# A nanobody interface with archease

The target was an archease from Thermodesulfobacteriota, possibly a single domain of the protein. The site lay where a helical face met a β-strand and the loop following it.

Target sequence: MNRELYRYNFDSKVPIRDIEESLLLAVLAAESLHGRSLVRLDASFCLDSHKRSCVVDAATEVGRAIARIFTGFLTREFGEEAFQVERVGDGPVIGPELKATGAA

Starting binder, a nanobody of 125 residues: QVQLVESGGGSVQAGGSLRLSCAASGYTLSSYSMGWFRQAPGKEREGVAALNSKLDSPYYADSVKGRFTVSLDNAKNTVYLQMNSLKPEDTALYYCAAGEGIFAGFIPPEFFDYWGQGTQVTVSA

Predicted starting complex, target first:
């Protein structure tokens, strides 16, 4: 399983508290799918509120679930134009960006 | 203004224990993620342990797992690092750090905006 990083940058108009809540809800949803113990073991992410950026490690099943659910929440609540997300692999594979910036 | 003040460092023989404290002022710890870092002479600063009050998933470096415990006392606005079974390799200057946001699984040092002055821990053989 290759390491995959999802890197998010958020538009200044999106409240940071809403971003934080969306991420925490995605973690809770992952717990419902995979159990608390596996999420505690495998979850790997960092939301930097000051820099308005987030990195989620999606190399594990838990991490992939968190990234997908988080992205879905952001898109539903704020639209695709409210953030940029790119997939950044490490190690053997660096894939193309998962999602290009939407319309400005 | 956010300020972090470490205490509890000192000298101890191998196998001993110490508890580091980091008292925070100018913000509420429940709004921040807190970490402990250390730096030995001639080495890069490394993350030791960290937590966020909104997530029940503390981070520990592999070298300290099972020996160190990080905890938060919201009433005292203080984060602790309980260090047990200390080894000479644990000798370092220990720093408390705080950053806005949440994390799990890893802690980049650039996440942290506020740093204490450090407290020395020395473990003799």
């Amino acid at each position: 399983m290759n390491r995959e990083l999802y890197r998010y940058n958020f538009d200044s108009k999106v409240p940071i508290r809403d971003i934080e809540e969306s991420l925490l809800l995605a973690v809770l949803a992952a717990e419902s799918l995979h159990g608390r113990s596996l999420v505690r073991l495998d979850a790997s992410f960092c939301l930097d509120s000051h820099k308005r950026s987030c990195v989620v490690d999606a190399a594990t099943e838990v991490g992939r679930a968190i990234a997908r659910i988080f992205t879905g929440f952001l898109t539903r609540e704020f639209g695709e134009e409210a953030f940029q997300v790119e997939r950044v692999g490490d190690g053997p594979v660096i894939g193309p960006e998962l999602k290009a910036t939407g319309a400005a | 203004q956010v300020q972090l003040v470490e205490s509890g460092g000192g000298s101890v023989q191998a196998g001993g224990s110490l508890r580091l404290s980091c008292a925070a002022s100018g913000y509420t710890l429940s709004s921040y993620s807190m970490g402990w870092f250390r730096q030995a002479p001639g080495k890069e600063r490394e993350g030791v342990a960290a937590l966020n009050s909104k997530l029940d998933s503390p981070y520990y470096a592999d070298s300290v797992k099972g020996r160190f415990t990080v905890s938060l006392d919201n009433a005292k606005n203080t984060v602790y690092l309980q260090m047990n079974s200390l080894k000479p390799e644990d000798t370092a200057l220990y720093y408390c750090a705080a950053g806005e946001g949440i994390f799990a699984g890893f802690i980049p040092p650039e996440f942290f905006d506020y740093w204490g002055q450090g407290t020395q821990v020395t473990v003799s053989a």

All structures and binding effects here were computed, not measured, and could be mistaken. Residues are numbered sequentially along each chain, not by an antibody scheme. Mutations always refer to the binder, and each design was built on the current lead and compared with it.

At the start, the binder's CDR3 loop ran along the target strand, with backbone hydrogen bonds from Ala104, Ile102 and Glu100 to target Phe45, Leu47 and Ser49, respectively. CDR2 faced the helices, where binder Lys54 and Asp56 formed salt bridges with target Glu20 and Arg40.

## CDR3 along the target strand

With Gly101Ser/Ala104Tyr, predicted recognition of the target deteriorated sharply. Binder Gly101 had only grazed the target, while Ala104 had nestled against target Ala43 and Phe45. The variant could not be placed reliably. Tyrosine may have been too bulky, or the loop may have needed glycine's flexibility.

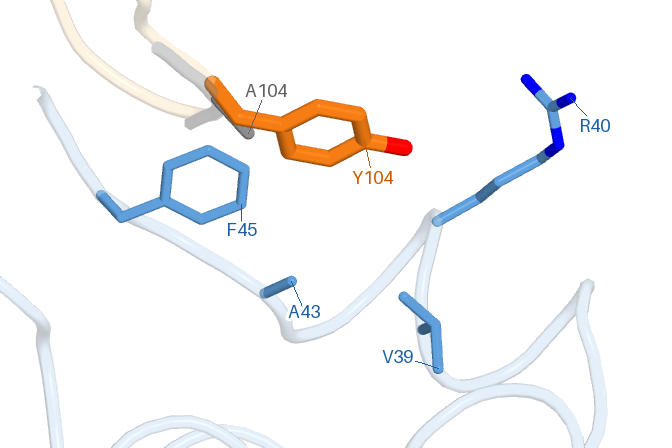
Ala104Tyr near target Val39, Arg40, Ala43 and Phe45, with the old side chain gray, the new one orange and target residues blue. In every panel, a dashed line is a polar contact in that particular model; a bond that most other predictions lack is treated as absent in the text.

The Pro108Arg variant was predicted to bind far worse. Binder Pro108 had rested on target Cys46, and without it no dependable complex emerged. Proline restricts the backbone, so it may also have helped to shape CDR3.

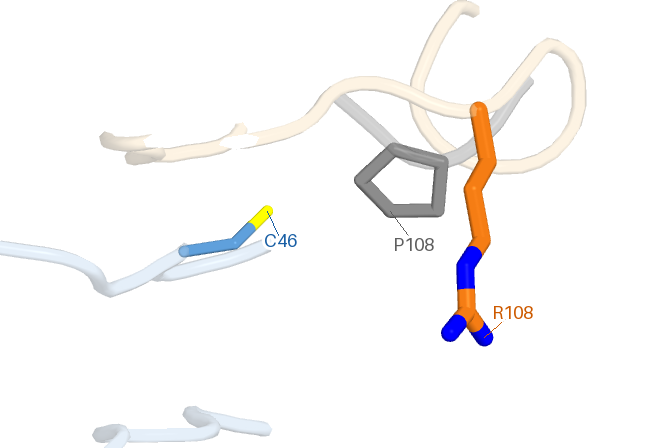
Pro108Arg beside target Cys46, with the variant laid onto the earlier design's pose.

## The helical face and the strand's side chains

On Lys54Leu, predicted binding went down. Binder Lys54 had paired its charge with target Glu20 and laid its aliphatic stem against Leu24. Leucine kept only the Leu24 contact, and binder Pro108 also left target Cys46. The missing salt bridge was a plausible cause.

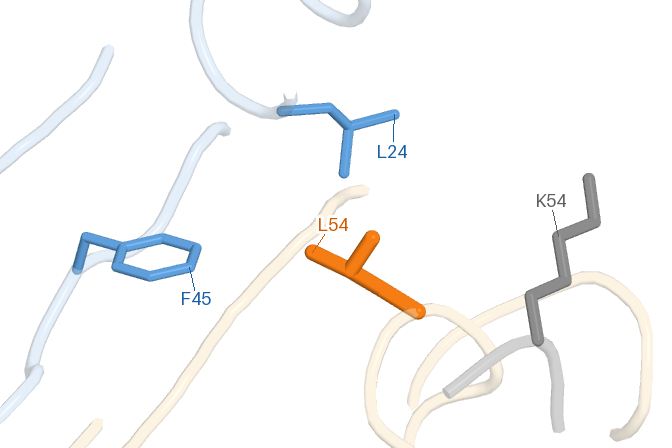
Lys54Leu near target Leu24 and Phe45, with the old binder laid onto the new pose.

Phe111Asp was judged strongly destabilizing for the modelled complex. The binder's phenyl ring had covered target Cys46 and Asp48, and the variant had no well-defined binding mode. Aspartate presumably removed that cover while bringing a negative charge close to another.

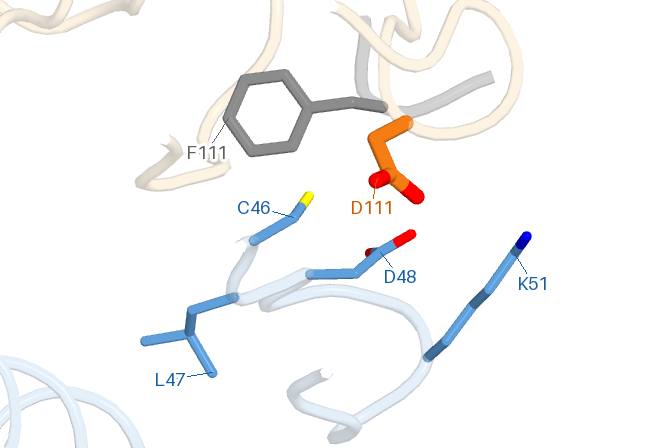
Phe111Asp with target Cys46, Leu47, Asp48 and Lys51.

Per the model, binding moved downward after Phe106Leu/Phe111Leu. Binder Leu111 retained the contacts with target Cys46 and Asp48, but Leu106 merely brushed the strand, whereas phenylalanine had lain against target Ser44, Phe45 and Val55. The binder shifted, losing its backbone bond to target Ser49 and some packing around its own Ile102. The contacts pointed toward position 106, although neither mutation was isolated.

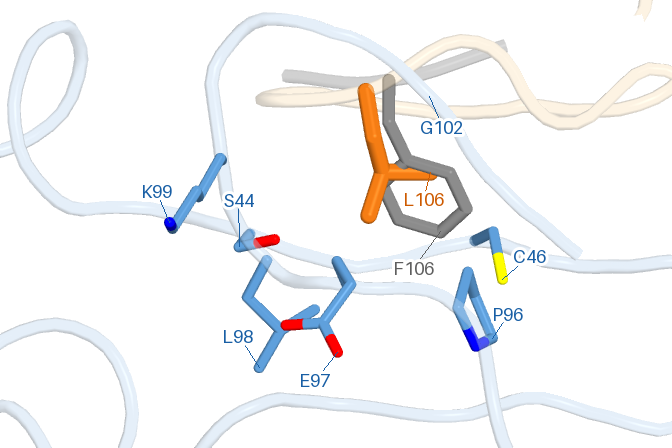
Phe106Leu among target Ser44, Cys46 and the stretch around Leu98.

The predicted effect of Lys54Trp was highly unfavorable. No trustworthy pose was found. A rigid indole could not replace the salt bridge to target Glu20, and it may have crowded the helix around Leu24.

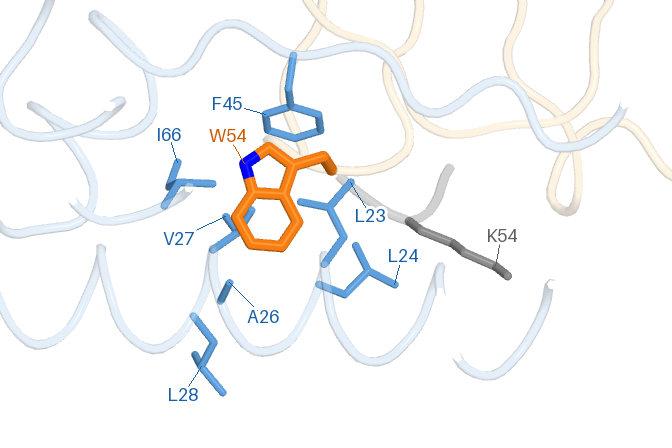
Lys54Trp near target Leu23, Leu24, Val27 and Phe45, with the variant laid onto the earlier design's pose.

When Lys54Tyr/Ile102Ala was made, modelled recognition deteriorated severely, and the binder's position became uncertain. Binder Ile102 had filled a largely hydrophobic patch formed by target Glu20, Leu23, Leu24, Phe45 and Leu47. Alanine would leave much of that space empty, while tyrosine removed the charge facing Glu20. Either loss could have been responsible.

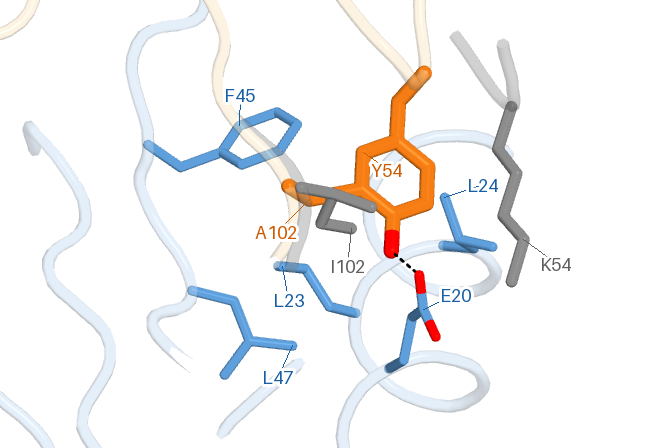
Ile102Ala and Lys54Tyr with target Glu20, Leu23, Leu24, Phe45 and Leu47.

## The Ser49 loop, Arg40 and the strand between

The Glu100Gly variant was expected to bind much worse. Binder Glu100 had leaned on target Ser49 and bonded to it backbone to backbone, whereas glycine hardly reached it. The binder moved, breaking the salt bridge to target Glu20 and the contact with Leu23. Glycine has the same backbone bonding groups, so added flexibility or lost side-chain packing was the likelier explanation.

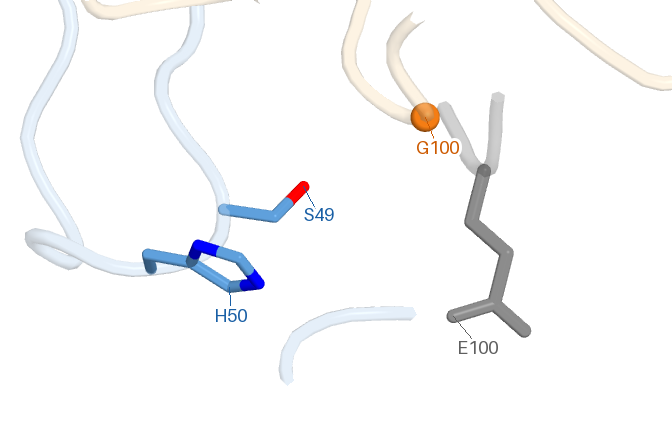
Glu100Gly beside target Ser49 and His50.

With Ser57Asp/Phe106Arg, computed binding fell. Binder Asp57 gained a salt bridge to target Arg40, but the binder repositioned and its Asp56 lost both the salt bridge and the hydrogen bond to that arginine. One ion pair had simply replaced another. Meanwhile, binder Arg106 gave up the aromatic packing and only skimmed target Ser44.

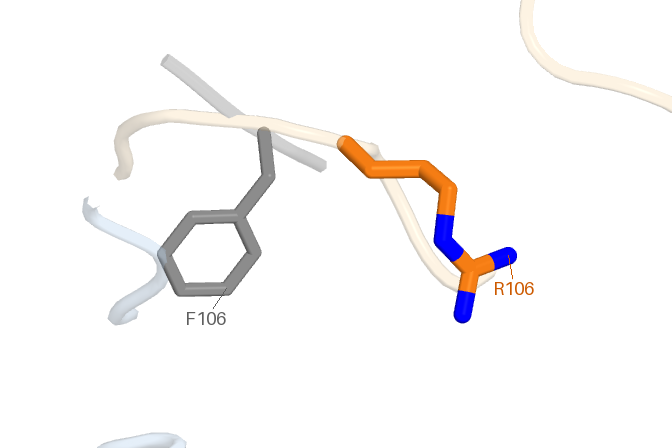
Phe106Arg with the old binder laid onto the new pose, where no target residue is close enough to be drawn.

For Lys54Met, the predicted verdict was destabilizing. Methionine reached target Leu24, Val27 and Phe45 but offered no charge to Glu20. The binder settled differently, and its Phe106 came away from target Ser44. As with leucine, hydrophobic contact apparently could not make up for the lysine.

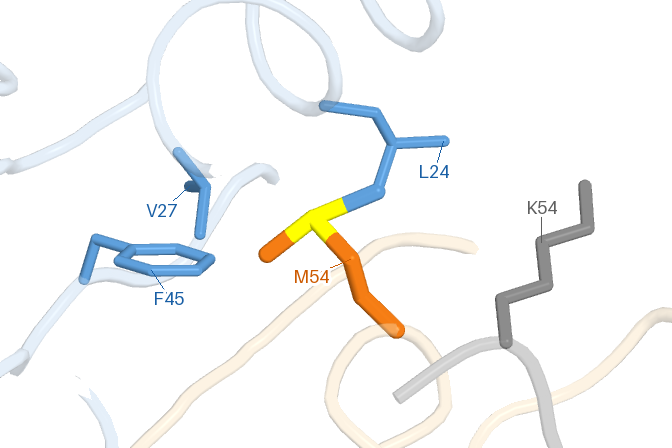
Lys54Met near target Leu24, Val27 and Phe45, with the old binder laid onto the new pose.

After Ile102Thr/Phe106Trp, modelled binding moved down. Binder Thr102 preserved the backbone bond to target Leu47 but lost isoleucine's hydrophobic packing. Binder Trp106 made only glancing contact with target Ser44, Val93 and Ile94, so a larger ring did not mean a closer fit.

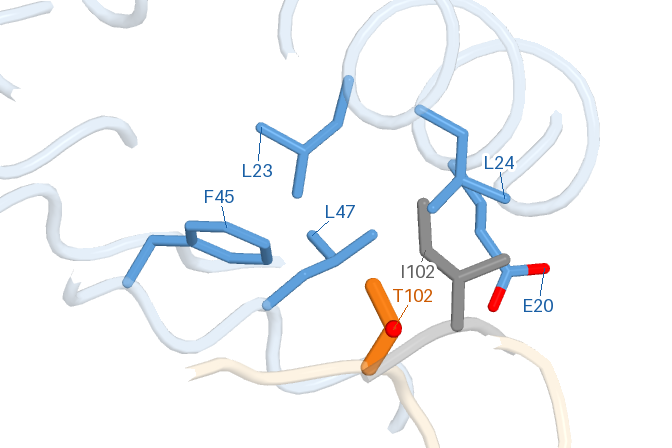
Ile102Thr facing target Glu20, Leu23, Leu24, Phe45 and Leu47.

Ala104Phe/Phe106Gly had a very unfavorable predicted effect. Binder Phe104 kept alanine's contacts and added target Arg40, while Gly106 traded the ring's packing for a backbone hydrogen bond to target Ser44. The binder was displaced, and its Ile102 lost target Leu23. Moving the aromatic ring along the loop seemingly failed to replace its original role.

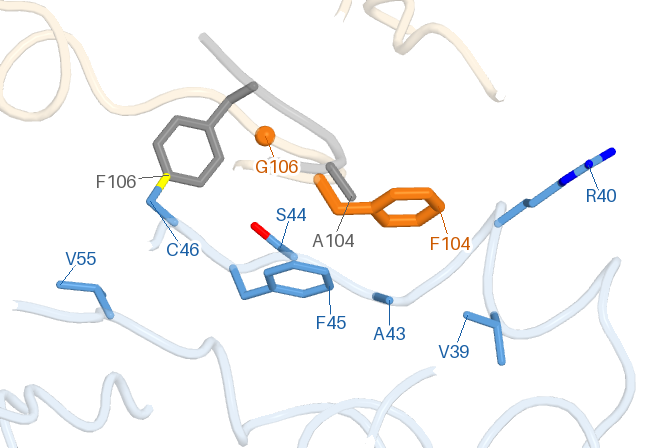
Ala104Phe and Phe106Gly along target Arg40, Ala43, Ser44, Phe45, Cys46 and Val55.

Once Asp56Gly/Glu100Ser was introduced, predicted recognition declined. Binder Gly56 no longer held target Arg40. Binder Ser100 still made a hydrogen bond to target Ser49, but the backbone pairing and packing there were gone, and binder Ile102 lost target Leu23 and Phe45. Both ends of the site had loosened, so the cost could not be assigned to either mutation.

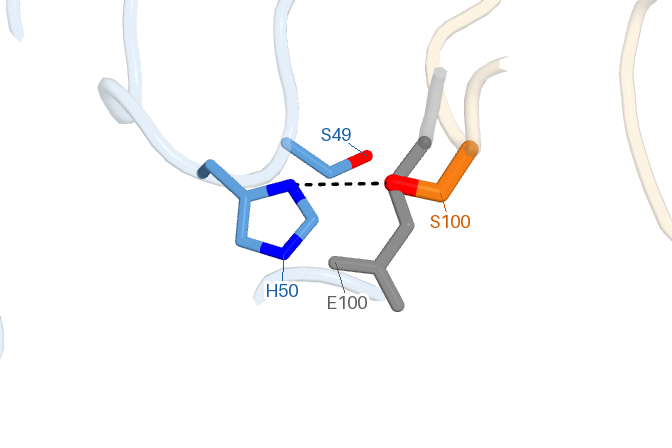
Glu100Ser beside target Ser49 and His50.

## CDR2 and the neighboring CDR3 contacts

The Ser57Tyr variant was predicted to bind better, and it became the current lead. Binder Ser57 had scarcely touched target Arg40. Tyrosine lay against target Val27, Val39 and Arg40 and formed a hydrogen bond to Glu31. This mixed surface seemed to suit a ring that could cover nonpolar carbon while presenting a hydroxyl to an acid.

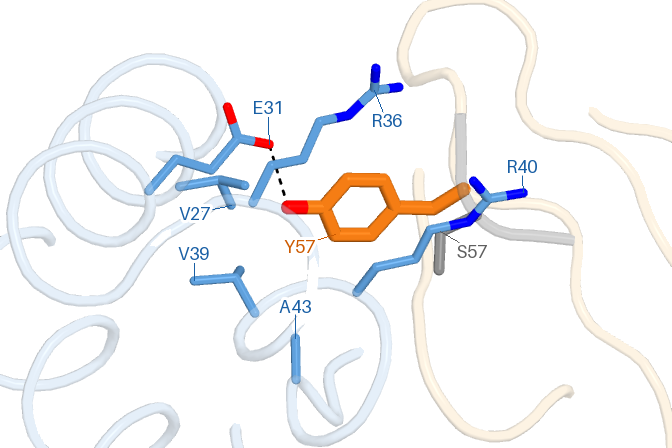
Ser57Tyr among target Val27, Glu31, Arg36, Val39, Arg40 and Ala43.

On adding Asn52Leu/Lys54Leu to the Tyr57 lead, predicted binding dropped. Binder Asn52 had made no steady contact, and its replacement reached target Phe45, but Leu54 again lacked the salt bridge to Glu20. In the rearranged complex, binder Leu55 exchanged target Phe45 for Val27 and a backbone hydrogen bond to Arg36. CDR3 lost its backbone bond to target Ser49 and its contact with Leu23, so the new contacts appeared to come at the expense of established ones.

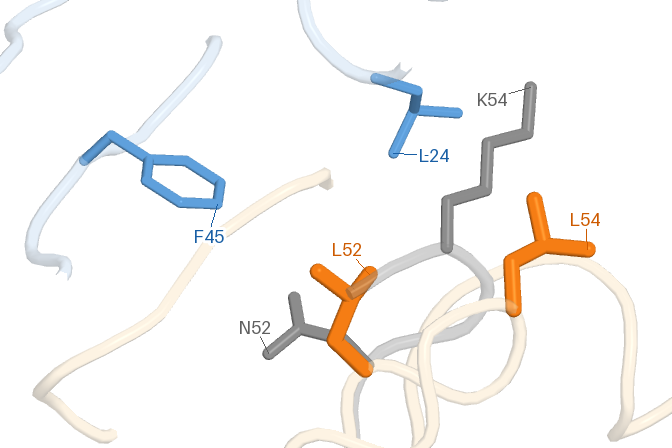
Lys54Leu and Asn52Leu near target Leu24 and Phe45, with the old binder laid onto the new pose.

Asn52Leu/Pro108Arg was computed to destabilize binding. Here binder Leu52 found no lasting partner, and Arg108 left target Cys46 for fleeting contacts with Pro96, Glu97 and Lys99. The binder shifted, with its Leu55 again moving toward target Val27 and Arg36, and also Leu28. The backbone bond to target Ser49 disappeared, and binder Leu55 and Ile102 both lost target Phe45.

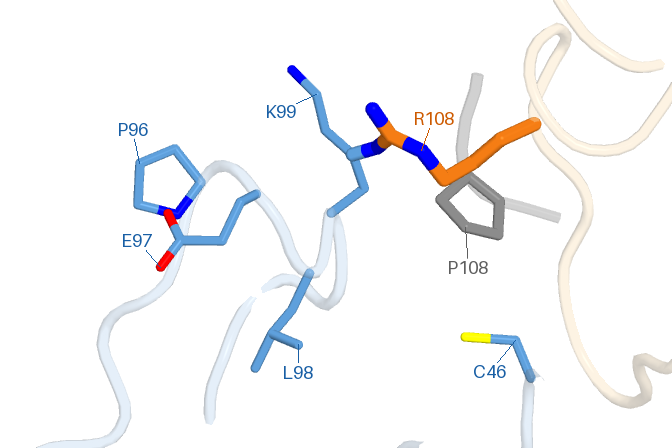
Pro108Arg with target Cys46, Pro96, Glu97, Leu98 and Lys99.

In the model, Ile102Met/Ala104Arg sent binding steeply downward. Both backbone bonds to the strand survived, and binder Met102 kept much of isoleucine's packing, though not with target Phe45. Binder Arg104, however, placed a positive charge beside target Arg40. The binder moved, and its Tyr57 lost target Val27, Glu31 and Val39. Repulsion and crowding at position 104 were plausible causes, but methionine may have contributed.

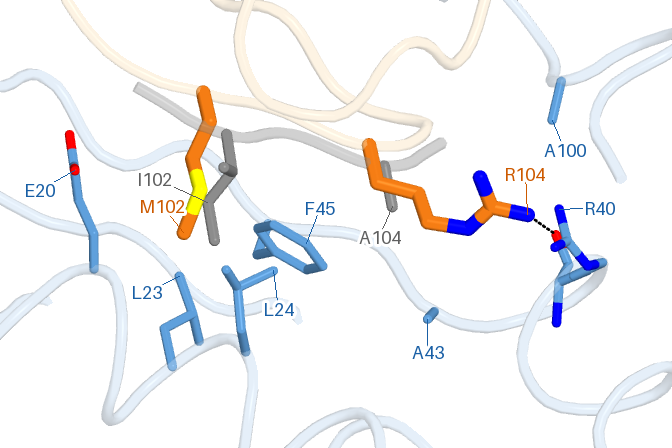
Ile102Met and Ala104Arg with target Leu23, Leu24, Arg40, Ala43 and Phe45.

The expected effect of Lys54Leu/Pro108Lys was strongly unfavorable. Binder Leu54 touched target Leu24 without engaging Glu20, and Lys108 made no persistent contact where proline had met Cys46. CDR3 also lost hydrogen bonds to target Ser49 and Lys51, along with Ile102's packing against target Phe45. These wider losses were consistent with proline supporting the loop's shape.

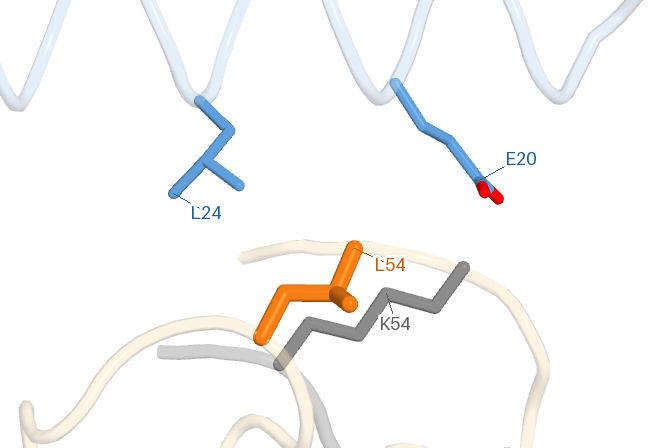
Lys54Leu beside target Glu20 and Leu24.

With Phe103Ile/Asp113Gln, predicted recognition improved, and both mutations were carried forward. Binder Ile103 lay against target Cys46 as phenylalanine had, and Gln113 kept aspartate's hydrogen bond and packing with target His50. Target Ala43 passed from binder Ala104 to Tyr57. These small differences did not explain the gain, and neither mutation was tested alone.

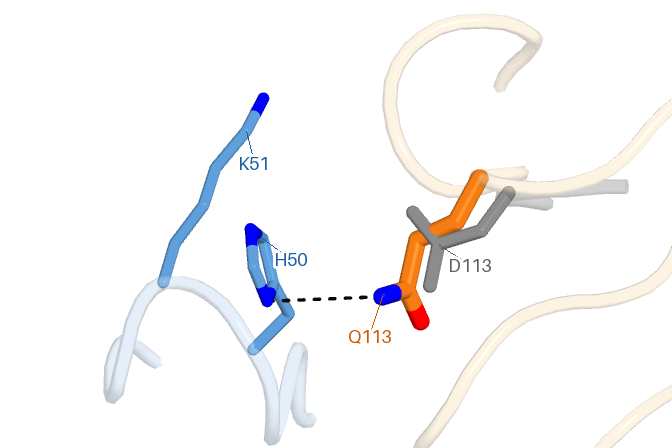
Asp113Gln beside target His50 and Lys51.

## The interface as a whole

The best design combined Ser57Tyr/Phe103Ile/Asp113Gln. It was predicted to bind far better than the starting nanobody, with a confidently modelled interface.

Final sequence: QVQLVESGGGSVQAGGSLRLSCAASGYTLSSYSMGWFRQAPGKEREGVAALNSKLDYPYYADSVKGRFTVSLDNAKNTVYLQMNSLKPEDTALYYCAAGEGIIAGFIPPEFFQYWGQGTQVTVSA

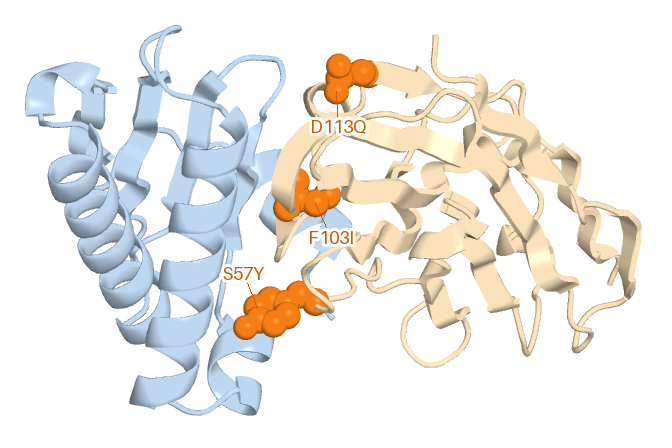
The whole final complex, with the target pale blue, the binder pale orange and side chains that differ from the start shown as orange spheres.

The predictions favored a CDR3 whose backbone paired with target Phe45, Leu47 and Ser49. Along that stretch, they favored binder Glu100, a hydrophobic Ile102 against target Leu24 and Leu47, and a small Ala104. Binder Phe106 and Phe111 covered the strand, while Ile103 met target Cys46 and a polar Gln113 met His50. Pro108 was worth keeping, perhaps for loop shape, since it had no steady target contact in the final model. The preferences at 102, 103, 104, 106 and 113 came only from paired mutations and were therefore less certain.

In CDR2, the clearest predicted gain was a tyrosine at 57, spanning target Val27, Val39 and Arg40 and bonding to Glu31. It sat beside an acidic Asp56 that held target Arg40. Lysine was predicted to outperform every replacement tried at binder position 54, although its salt bridge to target Glu20 was absent from the final model, so charge may not have been the whole reason.

The predictions argued against hydrophobic or aromatic replacements at binder position 54, glycine at 100, bulk at 104, positive charge at 108 and an acid at 111. They also disfavored new contacts that came with a loss of the existing grip on the target strand.